# An antibody Fv against a DUF2019 domain-containing protein

The target is a DUF2019 domain-containing protein from Bacillales.

Target sequence: MELEKIIKNCIESAIEYGVSAYEVVVNSRKTNKLYDKQYKNFKFLKKHPNGVEALFHLLEHPNLYVRYTSAIHLLSVNEKEAKEVILAVASLSESLNFDSYYLLEEWDNGNLKEYYS

Starting Fv, numbered sequentially along each chain: VH: EVQLVQSGAEVKKPGASVKVSCKASGYTFTDFEMHWVRQAPGQGLEWIGGIDLEDGETKYRQKFQGRVTMTADTSTSTVYMELSSLRSEDTAVYYCARDGEDPEYGVEVYGVGVWGQGTLVTVSS VL: DVQVTQSPSSLSASVGDRVTITCRSSQSVLKFLEFNGLSWYLHKPGKAPQLLIYEISNRASGVPDRFSGSGSGTDFTLTISSLQPEDFATYYCMQEDTEVSTFGQGTKVEIK

Predicted structure:
Amino acid sequence: MELEKIIKNCIESAIEYGVSAYEVVVNSRKTNKLYDKQYKNFKFLKKHPNGVEALFHLLEHPNLYVRYTSAIHLLSVNEKEAKEVILAVASLSESLNFDSYYLLEEWDNGNLKEYYS
Amino acid sequence: EVQLVQSGAEVKKPGASVKVSCKASGYTFTDFEMHWVRQAPGQGLEWIGGIDLEDGETKYRQKFQGRVTMTADTSTSTVYMELSSLRSEDTAVYYCARDGEDPEYGVEVYGVGVWGQGTLVTVSS
Amino acid sequence: DVQVTQSPSSLSASVGDRVTITCRSSQSVLKFLEFNGLSWYLHKPGKAPQLLIYEISNRASGVPDRFSGSGSGTDFTLTISSLQPEDFATYYCMQEDTEVSTFGQGTKVEIK
């Protein structure tokens, strides 16, 4: 699959998940399916030879869910920059605020390395 | 107002098949998943499988894989479960059940909140 | 597939008693921030099952306040704070994931 299509899939699925999880009345079953879709897309991007570079470019995407999701997958690559983006997104969105601080706490405790390395 | 109405009791011989129907009313049929659950005499509840009515995707417990088929007819708001190669151990009450916690205003959450009346299937030689 | 174990398999209790039923699911791969599809049901002979609790701790519509759910990880609890005559039944937990759903073996709550 070409890199451009992989990036498109990441962008679209991050937005779909973000809307489902944070902007509408939560449909838990649907939101879990969308979580899995975006998670798989970003893991696939990260494995691409140019995937990490693409992830760093996505940190500047206009959509906050794209920035947030990309930063999570970069915690294992550049922790400082990833945390800065996650915290910046938390400052812009009350709905993400709780999750972002909880996520960073779990990352610091080592509990998330299995999922996002 | 929300109802799941199942077909009547069946008596079958070993090796036959049975097809149980479940007619839904009072909600938007394709907005929810439908599950099938059974209870054999003296036993607990056993999940058989489910169907996503938006895209038709089915999932079956491994023990039933190859013997069960779940289908739907959106024009009649009816789900079907067909179980083949029947054995005496398949004697049970079979339930269809829709996900969601609230029959009238449910959102698609985990949890199976709307149940049919059950269909007794008896397999005897 | 997830394996689910309830305890006890049966218990005897009186009206007004506090009843606690536990459910342990085998650990499956759950990713961070996913909803946990652990639910609890009440079942009486000749009646369809009734959803009591969904997603660990949420009461379904119309379920009395005496029913509560709690837990995390692999260990979950249904509590009935003051048992009523209509609560003598068999109780089931069920663990859903994106592939399959698995009921516990059931807990029969009998009048003492």

Every structure and outcome here is an in silico prediction, reflecting a model's assessment of the interface rather than a measurement.

## The loops around target S28 and R29

Trial 1 makes heavy V109L in CDR-H3, and it scores far below the starting design. The valine rests against target S28, whereas with leucine the model cannot place the binder reliably. Both side chains are hydrophobic, so leucine's extra length or different branching may be at fault.

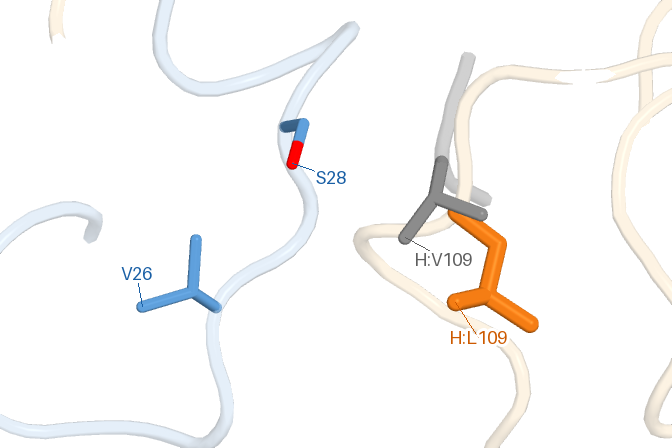
Heavy V109L, overlaid on the earlier pose, with the old side chain gray, the new one orange and target V26 and S28 blue. Each close-up shows one of several predicted models, with close polar atoms joined by dashes; the description keeps to bonds found in a majority of the models.

Trial 2, heavy D99W/light L33V, underperforms badly in silico and yields no dependable complex. Heavy D99, in CDR-H3, forms a salt bridge with target R29 that bulky, neutral tryptophan cannot make. Light L33, in CDR-L1, only brushes the target. The lost charge is the likelier cause, though the swaps are not tested separately.

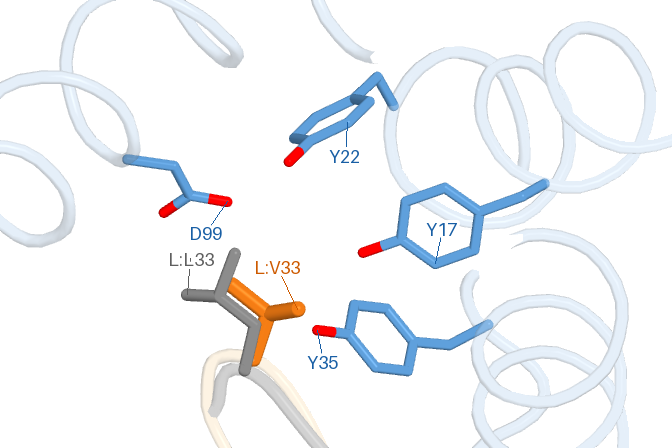
Light L33V with target Y17, Y22, Y35 and D99.

In trial 3, heavy E33D in CDR-H1 scores about level with the start and is not kept. Glutamate forms salt bridges with target R29 and K33, while the shorter aspartate only grazes R29. These particular bridges appear dispensable.

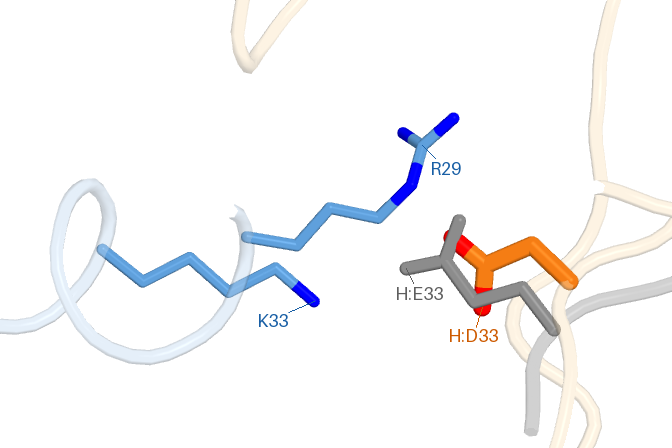
Heavy E33D with target R29 and K33.

Trial 4 introduces light E55H in CDR-L2, which is expected to reduce affinity sharply. The glutamate hydrogen-bonds to target S28, and with histidine no convincing binding mode emerges. The ring may be unable to match the carboxylate's reach or charge.

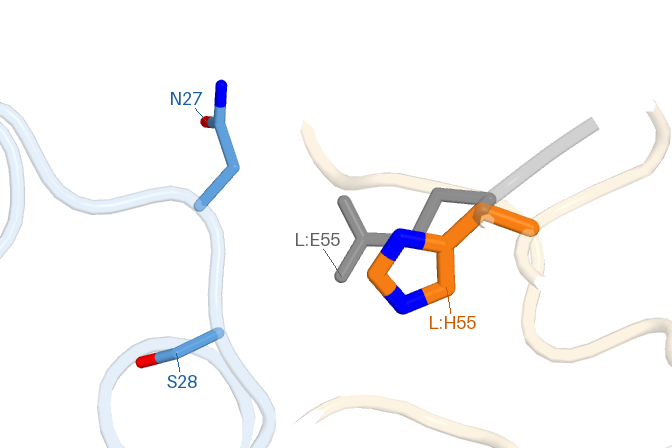
Light E55H with target N27 and S28.

Heavy Y110R, in CDR-H3, is trial 5, and it is computed to be strongly unfavorable. Tyrosine lies against target S28, R29 and N32 and hydrogen-bonds to N32. Arginine leaves the docking uncertain, plausibly because it puts a positive charge beside target R29. The start remains the working design.

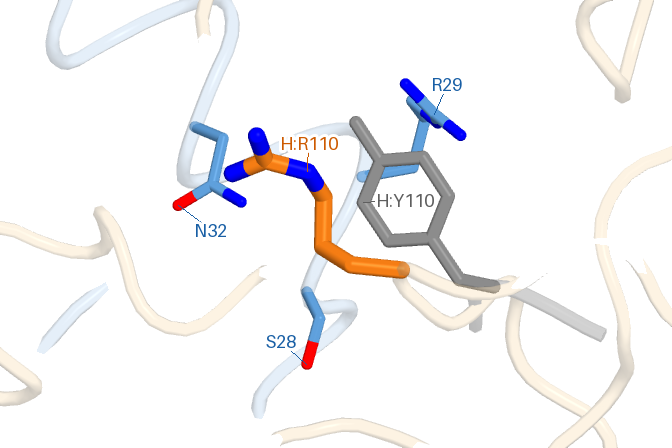
Heavy Y110R with target S28, R29 and N32.

## Along the target helix from S28 to D36

Trial 6 makes light E34K in CDR-L1, which outperforms the start in silico and becomes the working design. Both side chains lean on target N32 and Y35, but glutamate sits near the like charge of target D36, whereas lysine forms a salt bridge with it. Turning repulsion into attraction while preserving the packing probably explains the gain.

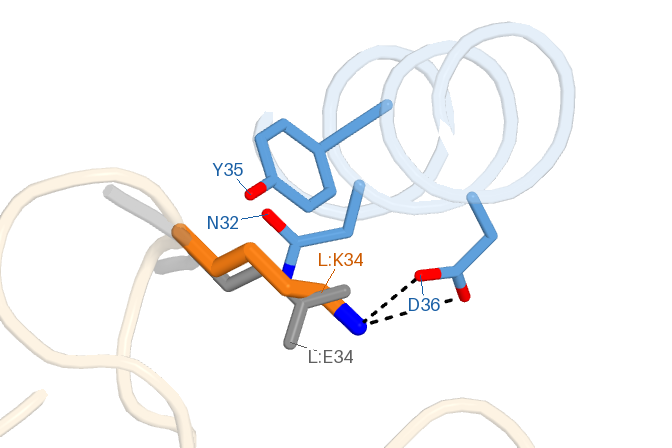
Light E34K with target N32, Y35 and D36.

In trial 7, heavy Y110Q leaves predicted binding about unchanged and is not adopted. Glutamine retains the hydrogen bond to target N32 and the contact with R29, and adds a backbone hydrogen bond with S28. Set beside the arginine result, this suggests that a neutral polar group can stand in for the aromatic ring.

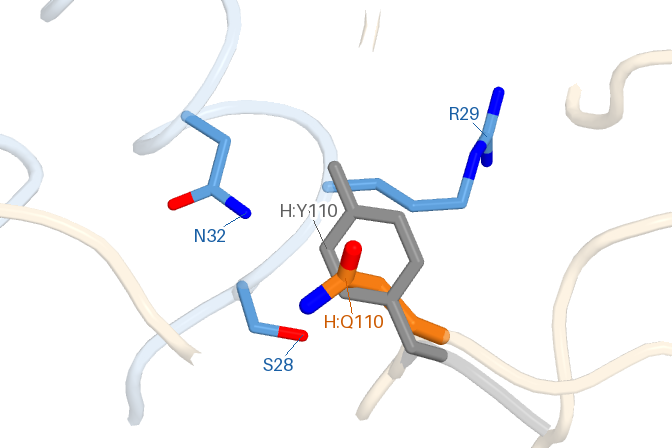
Heavy Y110Q with target S28, R29 and N32.

Trial 8, heavy V109D/light T98E, is far less likely to bind, by the model, and has no trustworthy pose. Beforehand, heavy V109 touches target S28 and makes a backbone hydrogen bond to R29, while light T98, in CDR-L3, skims target N32, K33 and D36. A new acid near target D36 could be repelled, but either swap may be responsible.

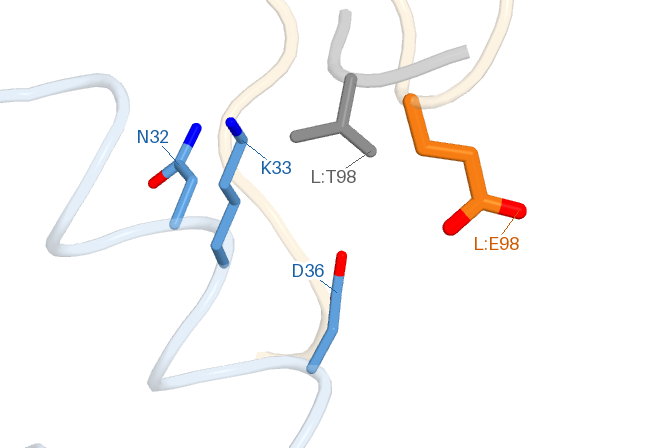
Light T98E, overlaid on the earlier pose, with target N32, K33 and D36.

Trial 9 combines heavy H35E/G111D, in CDR-H1 and CDR-H3, and scores far below the working design. Both original residues have only marginal contact with target R29, and the variant finds no reliable placement. Acids beside an arginine look attractive, but heavy D99 and light E96 already pair with it, so more may crowd the site and repel one another.

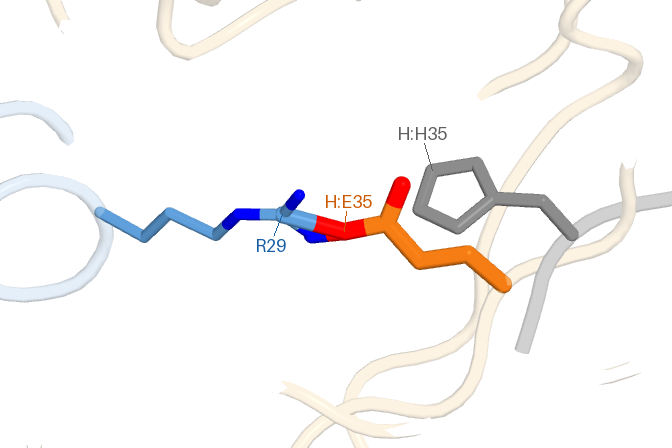
Heavy H35E with target R29.

## The target's V25 to N27 loop and the adjoining helix

Trial 10, heavy E108Q/light F35I, is expected to enhance affinity, and both swaps are carried forward. In CDR-H3, the glutamine hydrogen-bonds to target N27 and lies against it, restoring contacts the glutamate had in the starting design, but gives up a backbone bond with target R29. In CDR-L1, the smaller isoleucine keeps phenylalanine's packing with target S28 and T31 and loses that with V26 and N32. Heavy Y105 also meets target V25. An amide suits an asparagine partner, but neither swap can be credited alone.

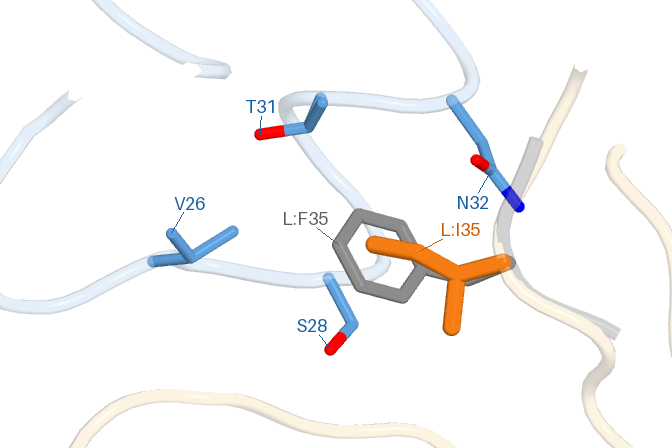
Light F35I with target V26, S28, T31 and N32.

In trial 11, heavy D99Y/V109Q underperforms by a wide margin in silico. The tyrosine still touches target R29 and hydrogen-bonds to N27, but the salt bridge is gone. The glutamine loses valine's backbone bond to target R29 and makes no lasting contact, while neighboring CDR-H3 contacts rearrange. Losing the charge pair may matter here too, though the second swap clouds the inference.

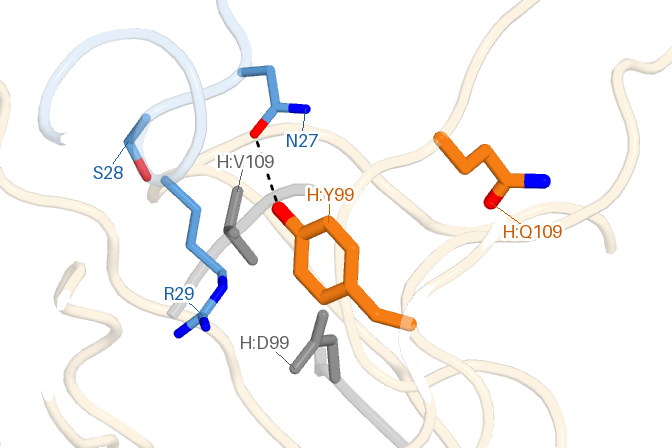
Heavy D99Y/V109Q with target N27, S28 and R29.

Trial 12 makes heavy G111I, which is computed to be unfavorable and is dropped. In the working design, this glycine now makes a backbone hydrogen bond to target R29. Isoleucine loses it, and the bond from heavy Q108 to target N27 also disappears. A branched side chain probably displaces a closely fitted backbone.

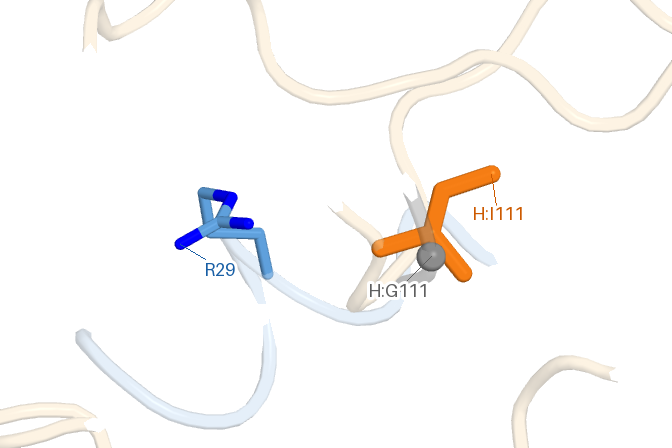
Heavy G111I with target R29.

## CDR-L1 and the surface around target Y35 and Y102

In trial 13, light L33G scores above the working design and replaces it. By now the leucine rests against target Y35, Y115 and Y116, whereas glycine hardly reaches the target. However, light K31 gains contact with target Y35 and Y39, and heavy E54 forms a salt bridge with target K30. Glycine's small size and flexibility may let its neighbors settle better.

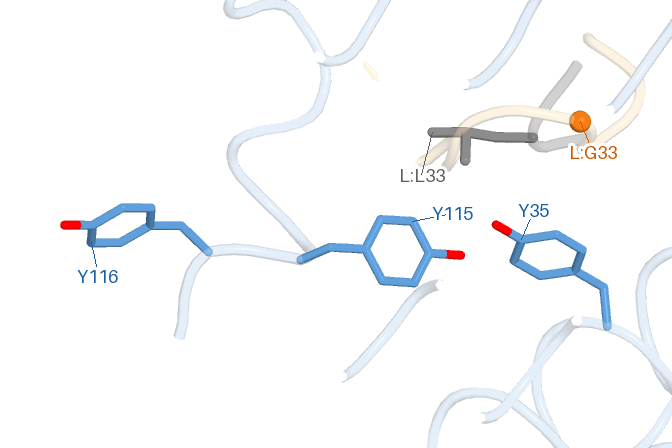
Light L33G with target Y35, Y115 and Y116.

Trial 14, light F32Y/T98S, is less likely to bind, by the model, and is set aside. Phenylalanine nestles among target Y102, L103, E106 and L112. Tyrosine keeps most of this, reaches target Y116 and hydrogen-bonds to the backbone of target D99, but loses the E106 contact and a backbone bond to E114. Serine gives up threonine's hydrogen bond to target D36 and its packing against N32 and K33. Either swap could account for the decline.

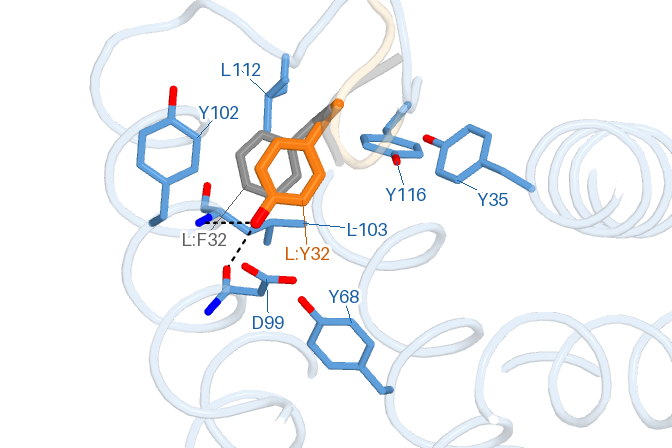
Light F32Y with target Y35, D99, Y102, L103, L112 and Y116.

Trial 15, heavy E33Y/light F32P, is computed to be favorable, and both swaps are kept. The tyrosine lies against target R29 and gives up glutamate's salt bridge to target K33, which heavy E57 takes over. Proline preserves the backbone bond to target Y35 and the packing with Y102, L103 and L112, trading target E106 and E114 for Y115. Its rigid ring may help shape CDR-L1, but the gain belongs to the pair.

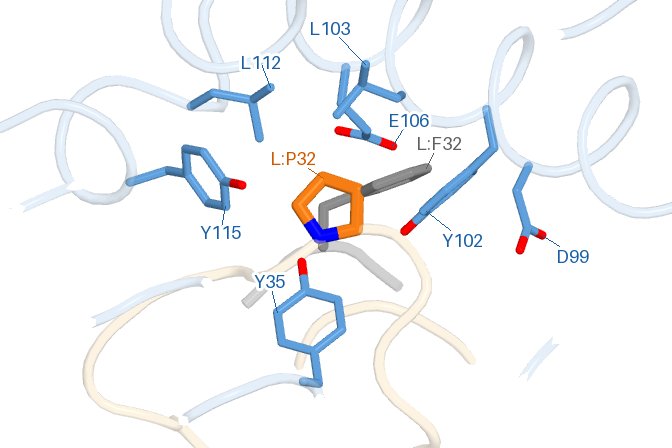
Light F32P with target Y35, Y102, L103, E106, L112 and Y115.

## The whole interface

The best design overall carries heavy E33Y/E108Q and light F32P/L33G/E34K/F35I. It scores far above the start, with a confidently predicted interface.

Final sequence: VH: EVQLVQSGAEVKKPGASVKVSCKASGYTFTDFYMHWVRQAPGQGLEWIGGIDLEDGETKYRQKFQGRVTMTADTSTSTVYMELSSLRSEDTAVYYCARDGEDPEYGVQVYGVGVWGQGTLVTVSS VL: DVQVTQSPSSLSASVGDRVTITCRSSQSVLKPGKINGLSWYLHKPGKAPQLLIYEISNRASGVPDRFSGSGSGTDFTLTISSLQPEDFATYYCMQEDTEVSTFGQGTKVEIK

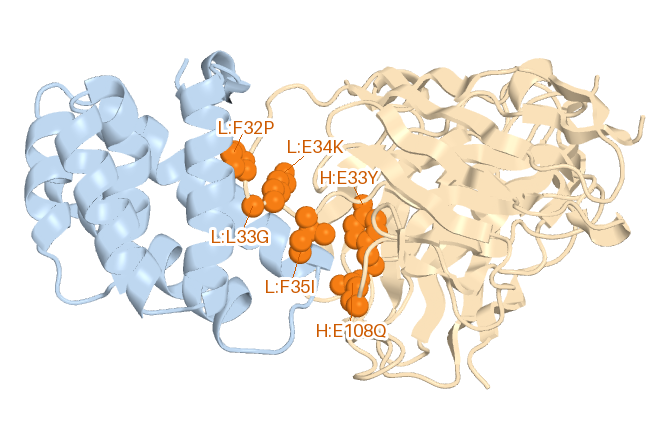
The final complex, with the target pale blue, the binder pale orange and side chains that differ from the start as orange spheres.

The predictions favor charges matched locally to the target. Target R29 takes acids at heavy 99 and light 96, and target K33 takes the CDR-H2 acids at heavy 52, 55 and 57. Target D36 prefers lysine at light 34, supported by light K31 and T98.

From target N27 to N32, the favored designs offer hydrogen-bonding side chains: glutamate at light 55, glutamine at heavy 108, and tyrosine or glutamine at heavy 110. In CDR-L1, they place a nonpolar ring at light 32 against target Y102, L103 and L112, with glycine at light 33 and a hydrophobic residue at light 35.

The predictions argue against a positive charge at heavy 110, histidine at light 55, bulk at heavy 111 and replacing heavy V109. Less directly, from paired swaps, they also discourage removing heavy D99, crowding more acids around target R29 and adding an acid near target D36.